# Editing a minibinder against the NosD beta helix

The surface this binder covers is a stretch of neighbouring beta strands and their adjoining loops. It belongs to a bacterial protein annotated as containing a periplasmic copper-binding NosD beta helix domain.

Target sequence: MNLLRNSVDNQADGIHLDDVTCPGGSASCVVNGNASHHNFSLPIPCHGITLNGTTGYTLTRNVTFNNGENGFENAGIYLVNGATGNTITNNDSSNNLGFGIAASGIGTSGNNIVNNVALFNTSIPGVYADLGEVSGAGPNTWNDNNTCQTETGTVPPGVCNPGEG

Starting binder, 85 residues: STIREDKGEFVEDLADAFDEIEPDTEEGKEELRERIQEVLRNAYEKISKHSFPSEEEREELLEKFRKMVLNFLEAYGVDIDIDLN

Co-folded model of the target and the binder:
Amino acid sequence: MNLLRNSVDNQADGIHLDDVTCPGGSASCVVNGNASHHNFSLPIPCHGITLNGTTGYTLTRNVTFNNGENGFENAGIYLVNGATGNTITNNDSSNNLGFGIAASGIGTSGNNIVNNVALFNTSIPGVYADLGEVSGAGPNTWNDNNTCQTETGTVPPGVCNPGEG
Amino acid sequence: STIREDKGEFVEDLADAFDEIEPDTEEGKEELRERIQEVLRNAYEKISKHSFPSEEEREELLEKFRKMVLNFLEAYGVDIDIDLN
């Protein structure tokens, strides 16, 4: 399924892909050029784009910003519940109250997170970060081409550069 | 306004510029260039009204705004010159 150039705001949760698998060997499963912002929910976390058990999707040119409420595990882009084999590239996930881009939970692994901008995120320094790999997620690939200031959990140290981002 | 609100407005204004303006023509590219420079000027002005512990910390924030503009240009494949200062 392709999601192209959608704008989502003021929702209890943003764009959500649940238990979808891209047919094998395809780069045709794309979430591209979407804006998801100002989404918020109480008393649960709220995300800009969620990959929940999603396999083999490419997220690119998405802008996820200003999502979430203080104190929750919110994210601009959130991979969870065994999401695997996804590529997150050339997105901007910034100023979210929580993570910029996060992978969470056992089985959320084999994803490639590269060439993104994740800045100005986190409502609780040290708990949330621009990039996070938490709650037993991993291994995922977080190369040093992401522009970010902070990382947490099992994101390899040094992926983000505090002086750059 | 708070710094967080100013950051959020900057991200939103930048995202709106790329959604509203098609840079397929030279006129569209020039329109986008002007809008991005306006977004930057507005952000610089708003940030100038905040107190920072040092000029270095203010400049670090402004540099993040600049890097975000460059990321949007790269992601959208737009080749235009932006005055980032």

All structures and binding effects here are computed, and none has been measured. Initially, binder helix 1 lies along target F65, N66 and N95, while helix 3 crosses target V63, D92, L119 and F120. Each step edits the working design, the best so far, and is compared with it. Edited residues are always the binder's.

## Step 1: E34K/E63R

Neither E34 in helix 2 nor E63 in helix 3 steadily touches the target. What if both become positive?

Prediction: The rank is about the same, and the edits are left behind. K34 still makes no steady contact and R63 only grazes target E164 and G165, which may explain the indifference.

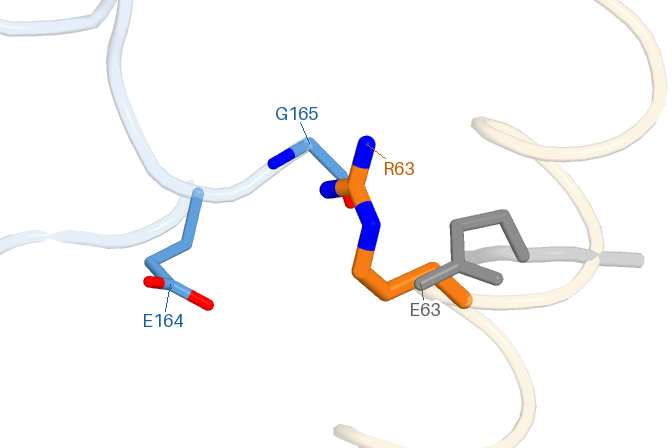
E63R near target E164 and G165, with the old side chain gray, the new one orange and target residues blue. Each close-up shows one of several predicted models, with close polar atoms joined by dashes; the discussion ignores those that don't recur across predictions.

## Step 2: V11L/L61V

V11 in helix 1 rests on target F65, and L61 in helix 3 on target F120. What if the first grows and the second shrinks?

Prediction: The variant ranks lower and is dropped. The model cannot place it confidently. Valine's shorter reach toward target F120 may matter, but neither edit is isolated.

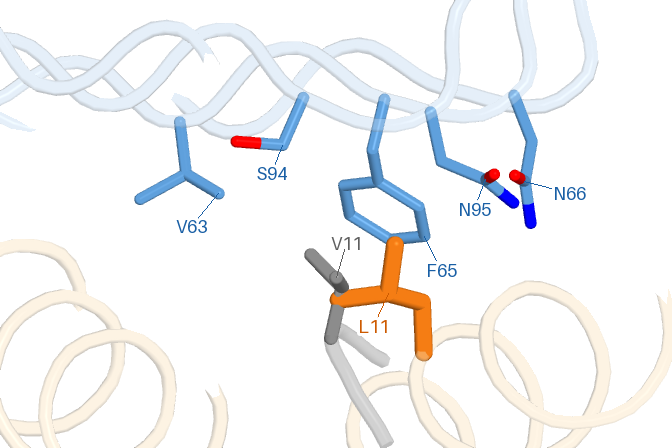
V11L beside target F65, S94 and N95.

## Step 3: E22G/F72E

Loop residue E22 brushes target R5, and F72 in helix 3 lies against target V63 and D92. How do glycine and glutamate fare?

Prediction: Binding is less likely, by the model, and no reliable pose emerges. Glutamate would replace a nonpolar ring with negative charge beside target D92, a plausible liability.

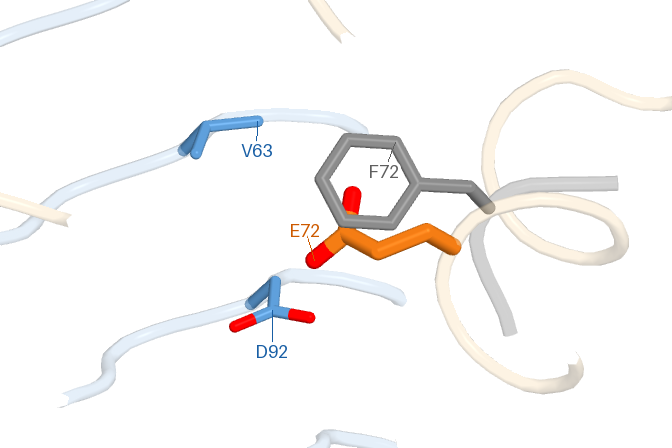
F72E overlaid on the earlier pose, near target V63 and D92.

## Step 4: V11F/K64F

V11 touches target F65. K64 in helix 3 lies along target L119, F120 and G165 and hydrogen-bonds to Q149. What do rings do here?

Prediction: They rank lower, with an uncertain pose. Phenylalanine cannot supply lysine's hydrogen bond, and either ring might crowd the interface.

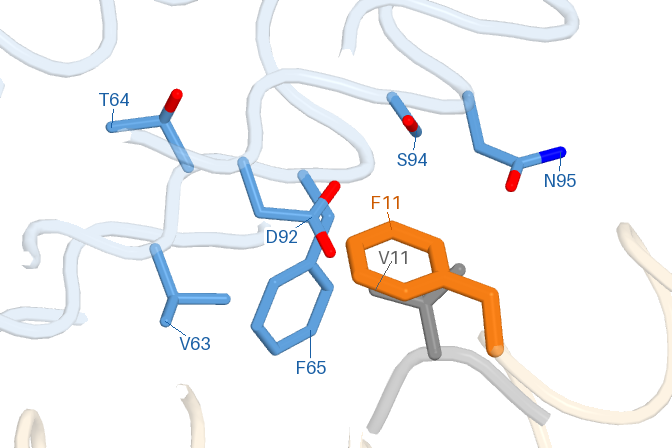
V11F among target V63, F65, D92 and N95.

## Step 5: F65V/A75Q

In helix 3, binder F65 meets target F120, and A75 has a backbone hydrogen bond with target R61. What follows from valine and glutamine?

Prediction: The design falls in rank and lacks a dependable pose. Losing the ring against target F120 could be responsible, though glutamine may contribute.

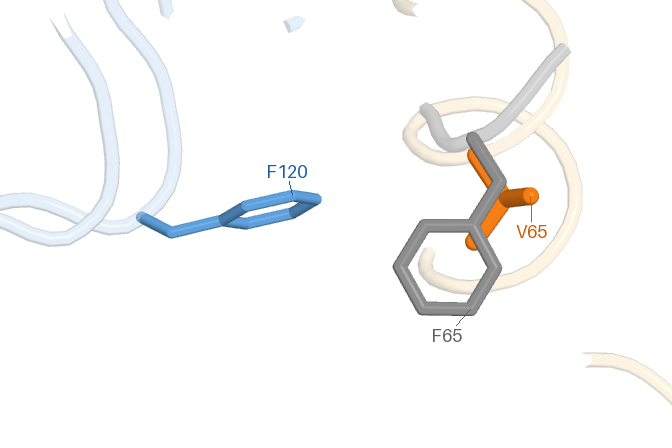
Binder F65V overlaid on the earlier pose, beside target F120.

## Step 6: K7V/K64M

K7 in helix 1 and K64 both touch target F120, and K64 also bonds to target Q149. What if both turn nonpolar?

Prediction: The model finds binding less likely and settles on no pose. Methionine resembles lysine's stem but lacks its charged tip, so the lost bond is one suspect.

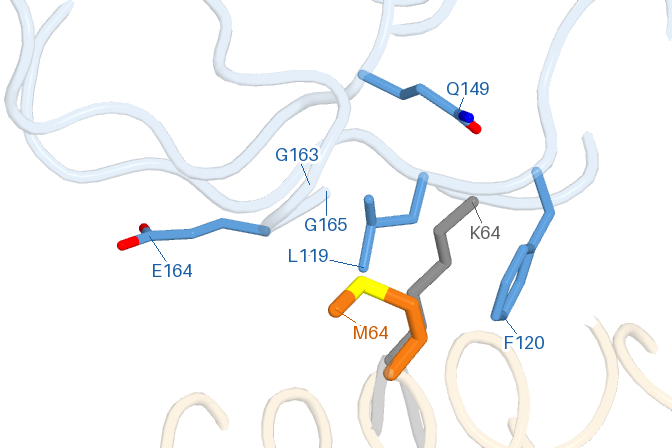
K64M overlaid on the earlier pose, near target L119, F120 and Q149.

## Step 7: G8Q/A75F

G8 in helix 1 has a backbone hydrogen bond with target N66, as A75 does with target R61. What happens when these small residues grow?

Prediction: The pair ranks lower, without a trustworthy placement. Glutamine may obstruct the close approach glycine allows, or phenylalanine may fit poorly.

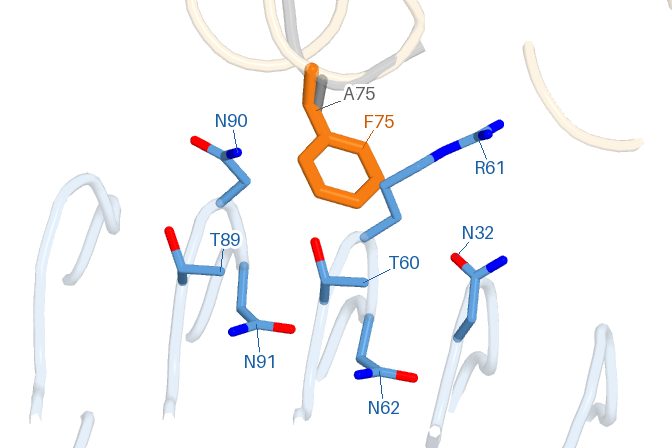
A75F overlaid on the earlier pose, near target R61, N90 and N91.

## Step 8: K64R/K67A/A75E

Along helix 3, K64 reaches target F120 and Q149, K67 touches target T147, and A75 adjoins target R61. How does this trio of edits do?

Prediction: It ranks lower, and its pose is unresolved. Alanine shortens the reach toward target T147, and arginine may not reproduce lysine's fit. The starting binder remains the working design.

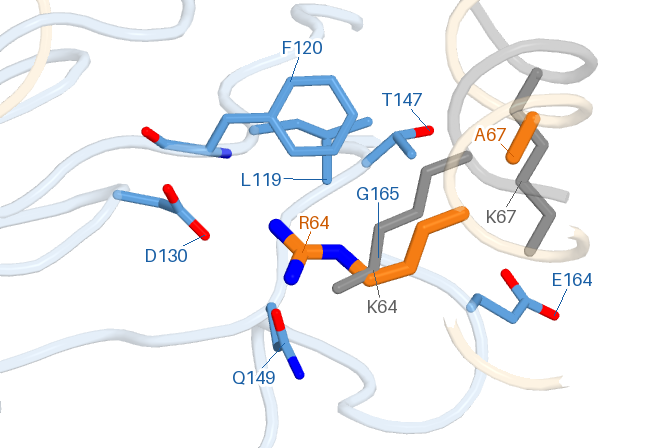
K64R/K67A overlaid on the earlier pose, near target F120, T147 and Q149.

## Step 9: E63R/Y76R

E63 has no steady partner, and Y76 in helix 3 skims target R61 and V63. What if both become arginine?

Prediction: This variant is far more likely to bind, by the model, and becomes the working design. The contacts do not explain it: R63 has no steady partner and R76 skims the same residues. Added positive charge may suit the acidic target, but step 1 added more without benefit. That comparison points tentatively to Y76R.

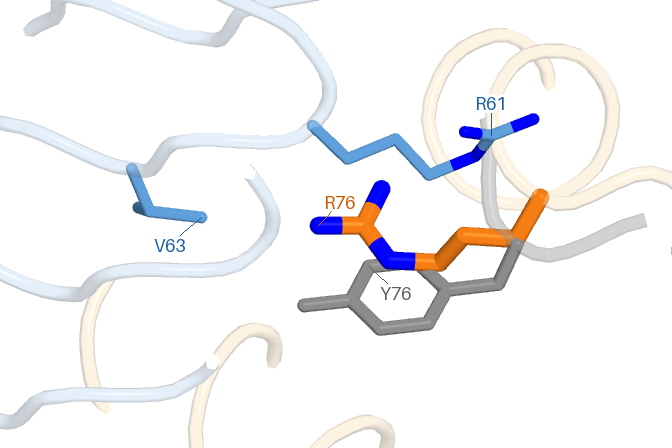
Y76R beside target R61 and V63.

## Step 10: K7V/V11L

K7 leans on target F120 and V11 on target F65. How do valine and leucine fare together?

Prediction: They rank higher and are carried forward. Both keep their partners and add target N95. The pose shifts, and binder R4 gains hydrogen bonds to the target backbone at F120, N121 and T122. Closer nonpolar packing may help. Each edit appeared earlier in a lower-ranked pair, so its partner or the surrounding design seems to matter.

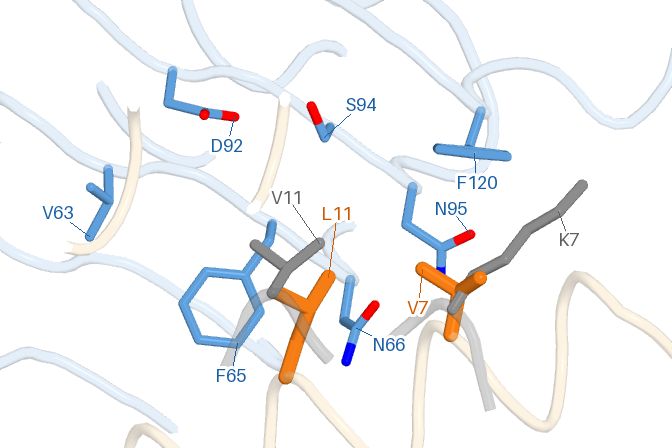
K7V/V11L near target F65, N95 and F120.

## Step 11: R4L/V7T/K67R

R4 in helix 1 bonds to the target's F120–T122 backbone, V7 touches target N95 and F120, and K67 touches target V117 and T147. What do these replacements bring?

Prediction: The rank drops, so they are discarded. T7 gains a hydrogen bond to target N95 and R67 keeps lysine's partners. L4 touches target F120 but loses the bonds to that loop, the likeliest cost.

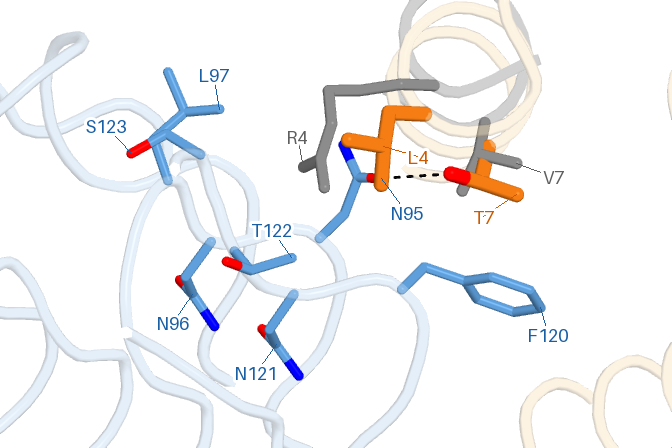
R4L/V7T near target N95 and the F120–S123 loop.

## Step 12: L61Y/A75I

L61 sits against target F120 and A75 against target R61. What comes of enlarging both?

Prediction: By the model, binding becomes more likely, and both edits stay. Y61 keeps target F120, while I75 spreads over target R61, V63, N91 and D92. Isoleucine may fill space that alanine leaves empty, though tyrosine could share the credit.

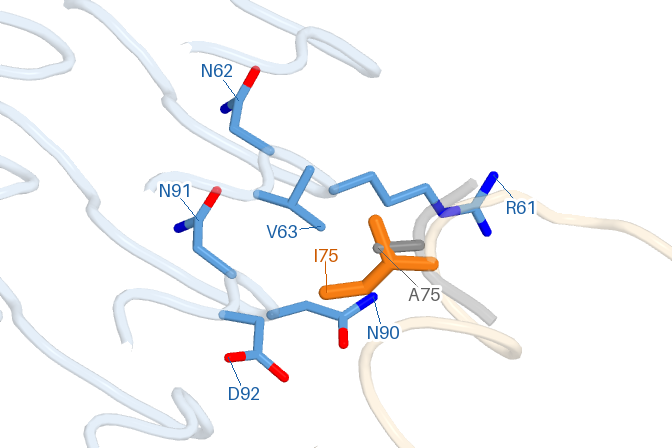
A75I against target R61, V63, N91 and D92.

## Step 13: G8S/M68F

G8 bonds through its backbone to target N66, and M68 in helix 3 touches target S94 and F120. How do serine and phenylalanine compare?

Prediction: They rank lower and are not kept. S8 adds a hydrogen bond to target N66 and F68 reaches target D92, while binder N71 stops packing on D92. Crowding is possible, but the contacts give no clear explanation.

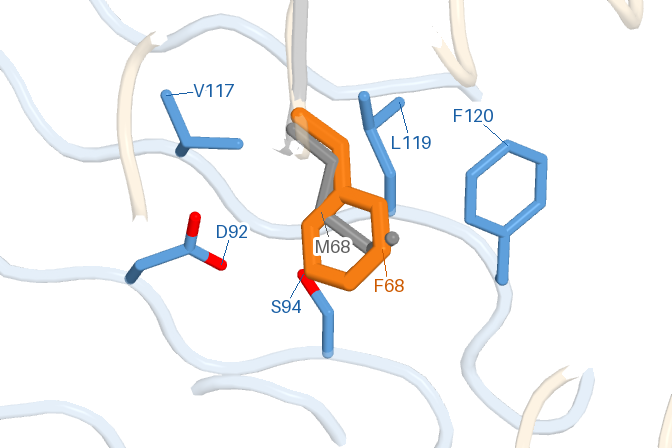
M68F near target D92, S94 and F120.

## Step 14: R4L/E12I

R4 bonds to the target backbone at N96 and F120–T122. E12 in helix 1 bonds to target H37 and N66 but sits near negatively charged target D9. What if both become nonpolar?

Prediction: The variant ranks lower and is set aside. L4 rests on target L97, and I12 only brushes target H38, F65 and N66. Lost side-chain hydrogen bonds probably outweigh any relief of repulsion.

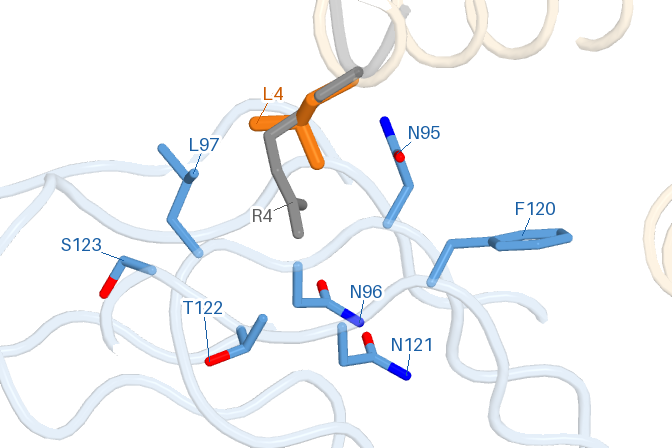
R4L beside target N95, L97 and the F120–S123 loop.

## Step 15: D19N/R63Q

D19 in helix 1 hydrogen-bonds to target S7, and R63 has no steady contact. What does neutralizing both do?

Prediction: The rank hardly moves, and the working design stands. N19 just grazes target S7 and Q63 has no steady partner, suggesting that neither charge is essential.

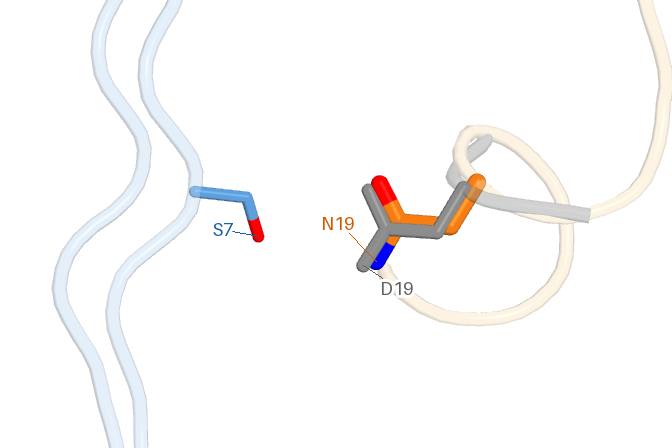
D19N next to target S7.

## Step 16: L11K/Y61L

L11 lies on target F65 and N95, and Y61 on target F120. What about lysine at 11, with leucine restored at 61?

Prediction: The design ranks far lower and is dropped. K11 forms a salt bridge with target D92 but loses N95, while L61 still touches target F120. Partly burying a charge may cost more than the bridge returns, and removing tyrosine may add to the loss.

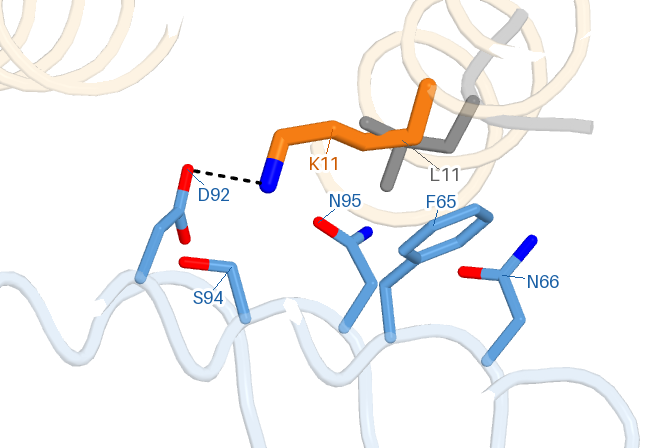
L11K near target F65, D92 and N95.

## Step 17: A15H/K67I/M68I

A15 in helix 1 touches target F65, K67 touches target T147, and M68 touches target S94 and F120. How do histidine and two isoleucines do?

Prediction: The model rates binding more likely, and all three edits are adopted. H15 adds target H37, and I68 trades target S94 for L119. I67 covers target V117, L119, T147, G163 and E164. Broader packing on this largely nonpolar patch is a plausible reason, though no edit is isolated.

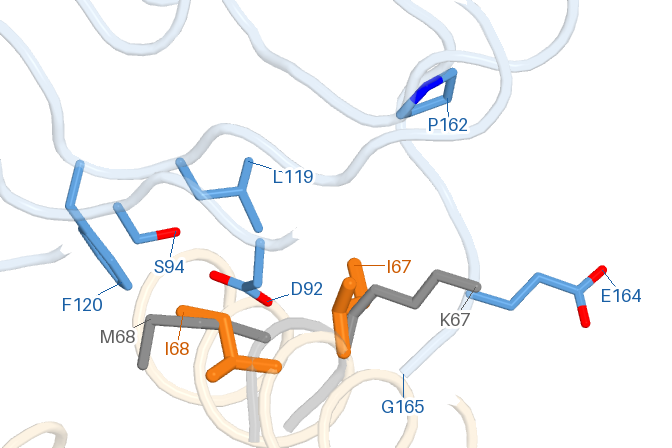
K67I/M68I near target L119, F120 and E164.

## Step 18: E12D/R63I

E12 now bonds to target H38, and R63 to the target backbone at P162 and G163. What if they become aspartate and isoleucine?

Prediction: The rank is essentially unchanged, and neither edit is kept. D12 holds target H38 and adds a bond to N66, while I63 loses steady contact. Position 63 again appears tolerant.

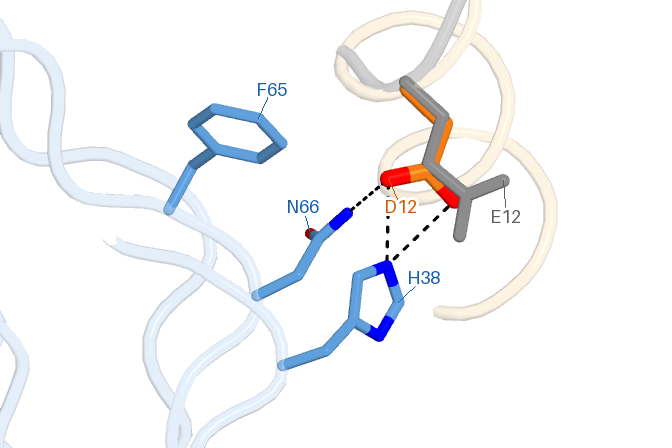
E12D near target H38, F65 and N66.

## The final design

The best design comes from step 17 and carries K7V/V11L/A15H/L61Y/E63R/K67I/M68I/A75I/Y76R. It ranks far higher than the start, with a confidently predicted interface.

Final binder: STIREDVGEFLEDLHDAFDEIEPDTEEGKEELRERIQEVLRNAYEKISKHSFPSEEEREEYLRKFRIIVLNFLEIRGVDIDIDLN

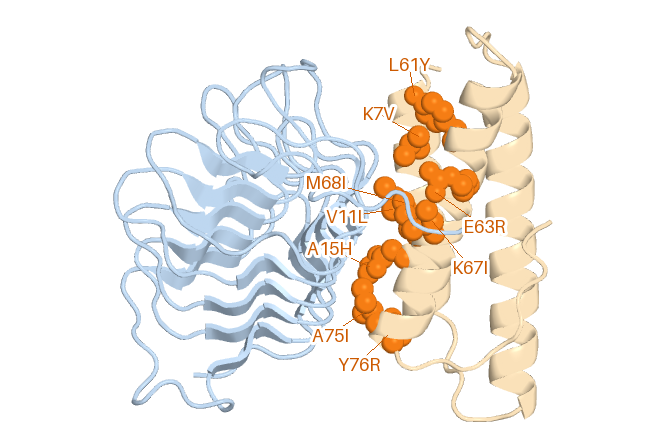
The final complex, with the target pale blue, the binder pale orange and side chains that differ from the start as orange spheres.

## What this target wants

Because edits came in groups, individual preferences are inferences. On helix 1, the predictions favor valine at 7 and leucine at 11 against target F120, N95 and F65, with histidine at 15 reaching target H37. Around that packing they favor arginine at 4 for loop hydrogen bonds, glycine at 8, and an acidic residue at 12 near target H38.

On helix 3, they favor Y61, F65, I67 and I68 over the target's V117, L119 and F120 patch, with binder K64 bonding to target Q149. Binder F72 and I75 cover target V63 and D92, and binder N71 hydrogen-bonds to D92. Arginine at 76 accompanies the large predicted gain, for unclear reasons, while position 63 seems flexible.

The predictions argue against lysine or phenylalanine at binder position 11, glutamate at 72, leucine at 4, enlarging G8, shrinking residues 61 or 65, and replacing K64. An extra hydrogen bond or salt bridge does not ensure a higher rank when it comes with other losses.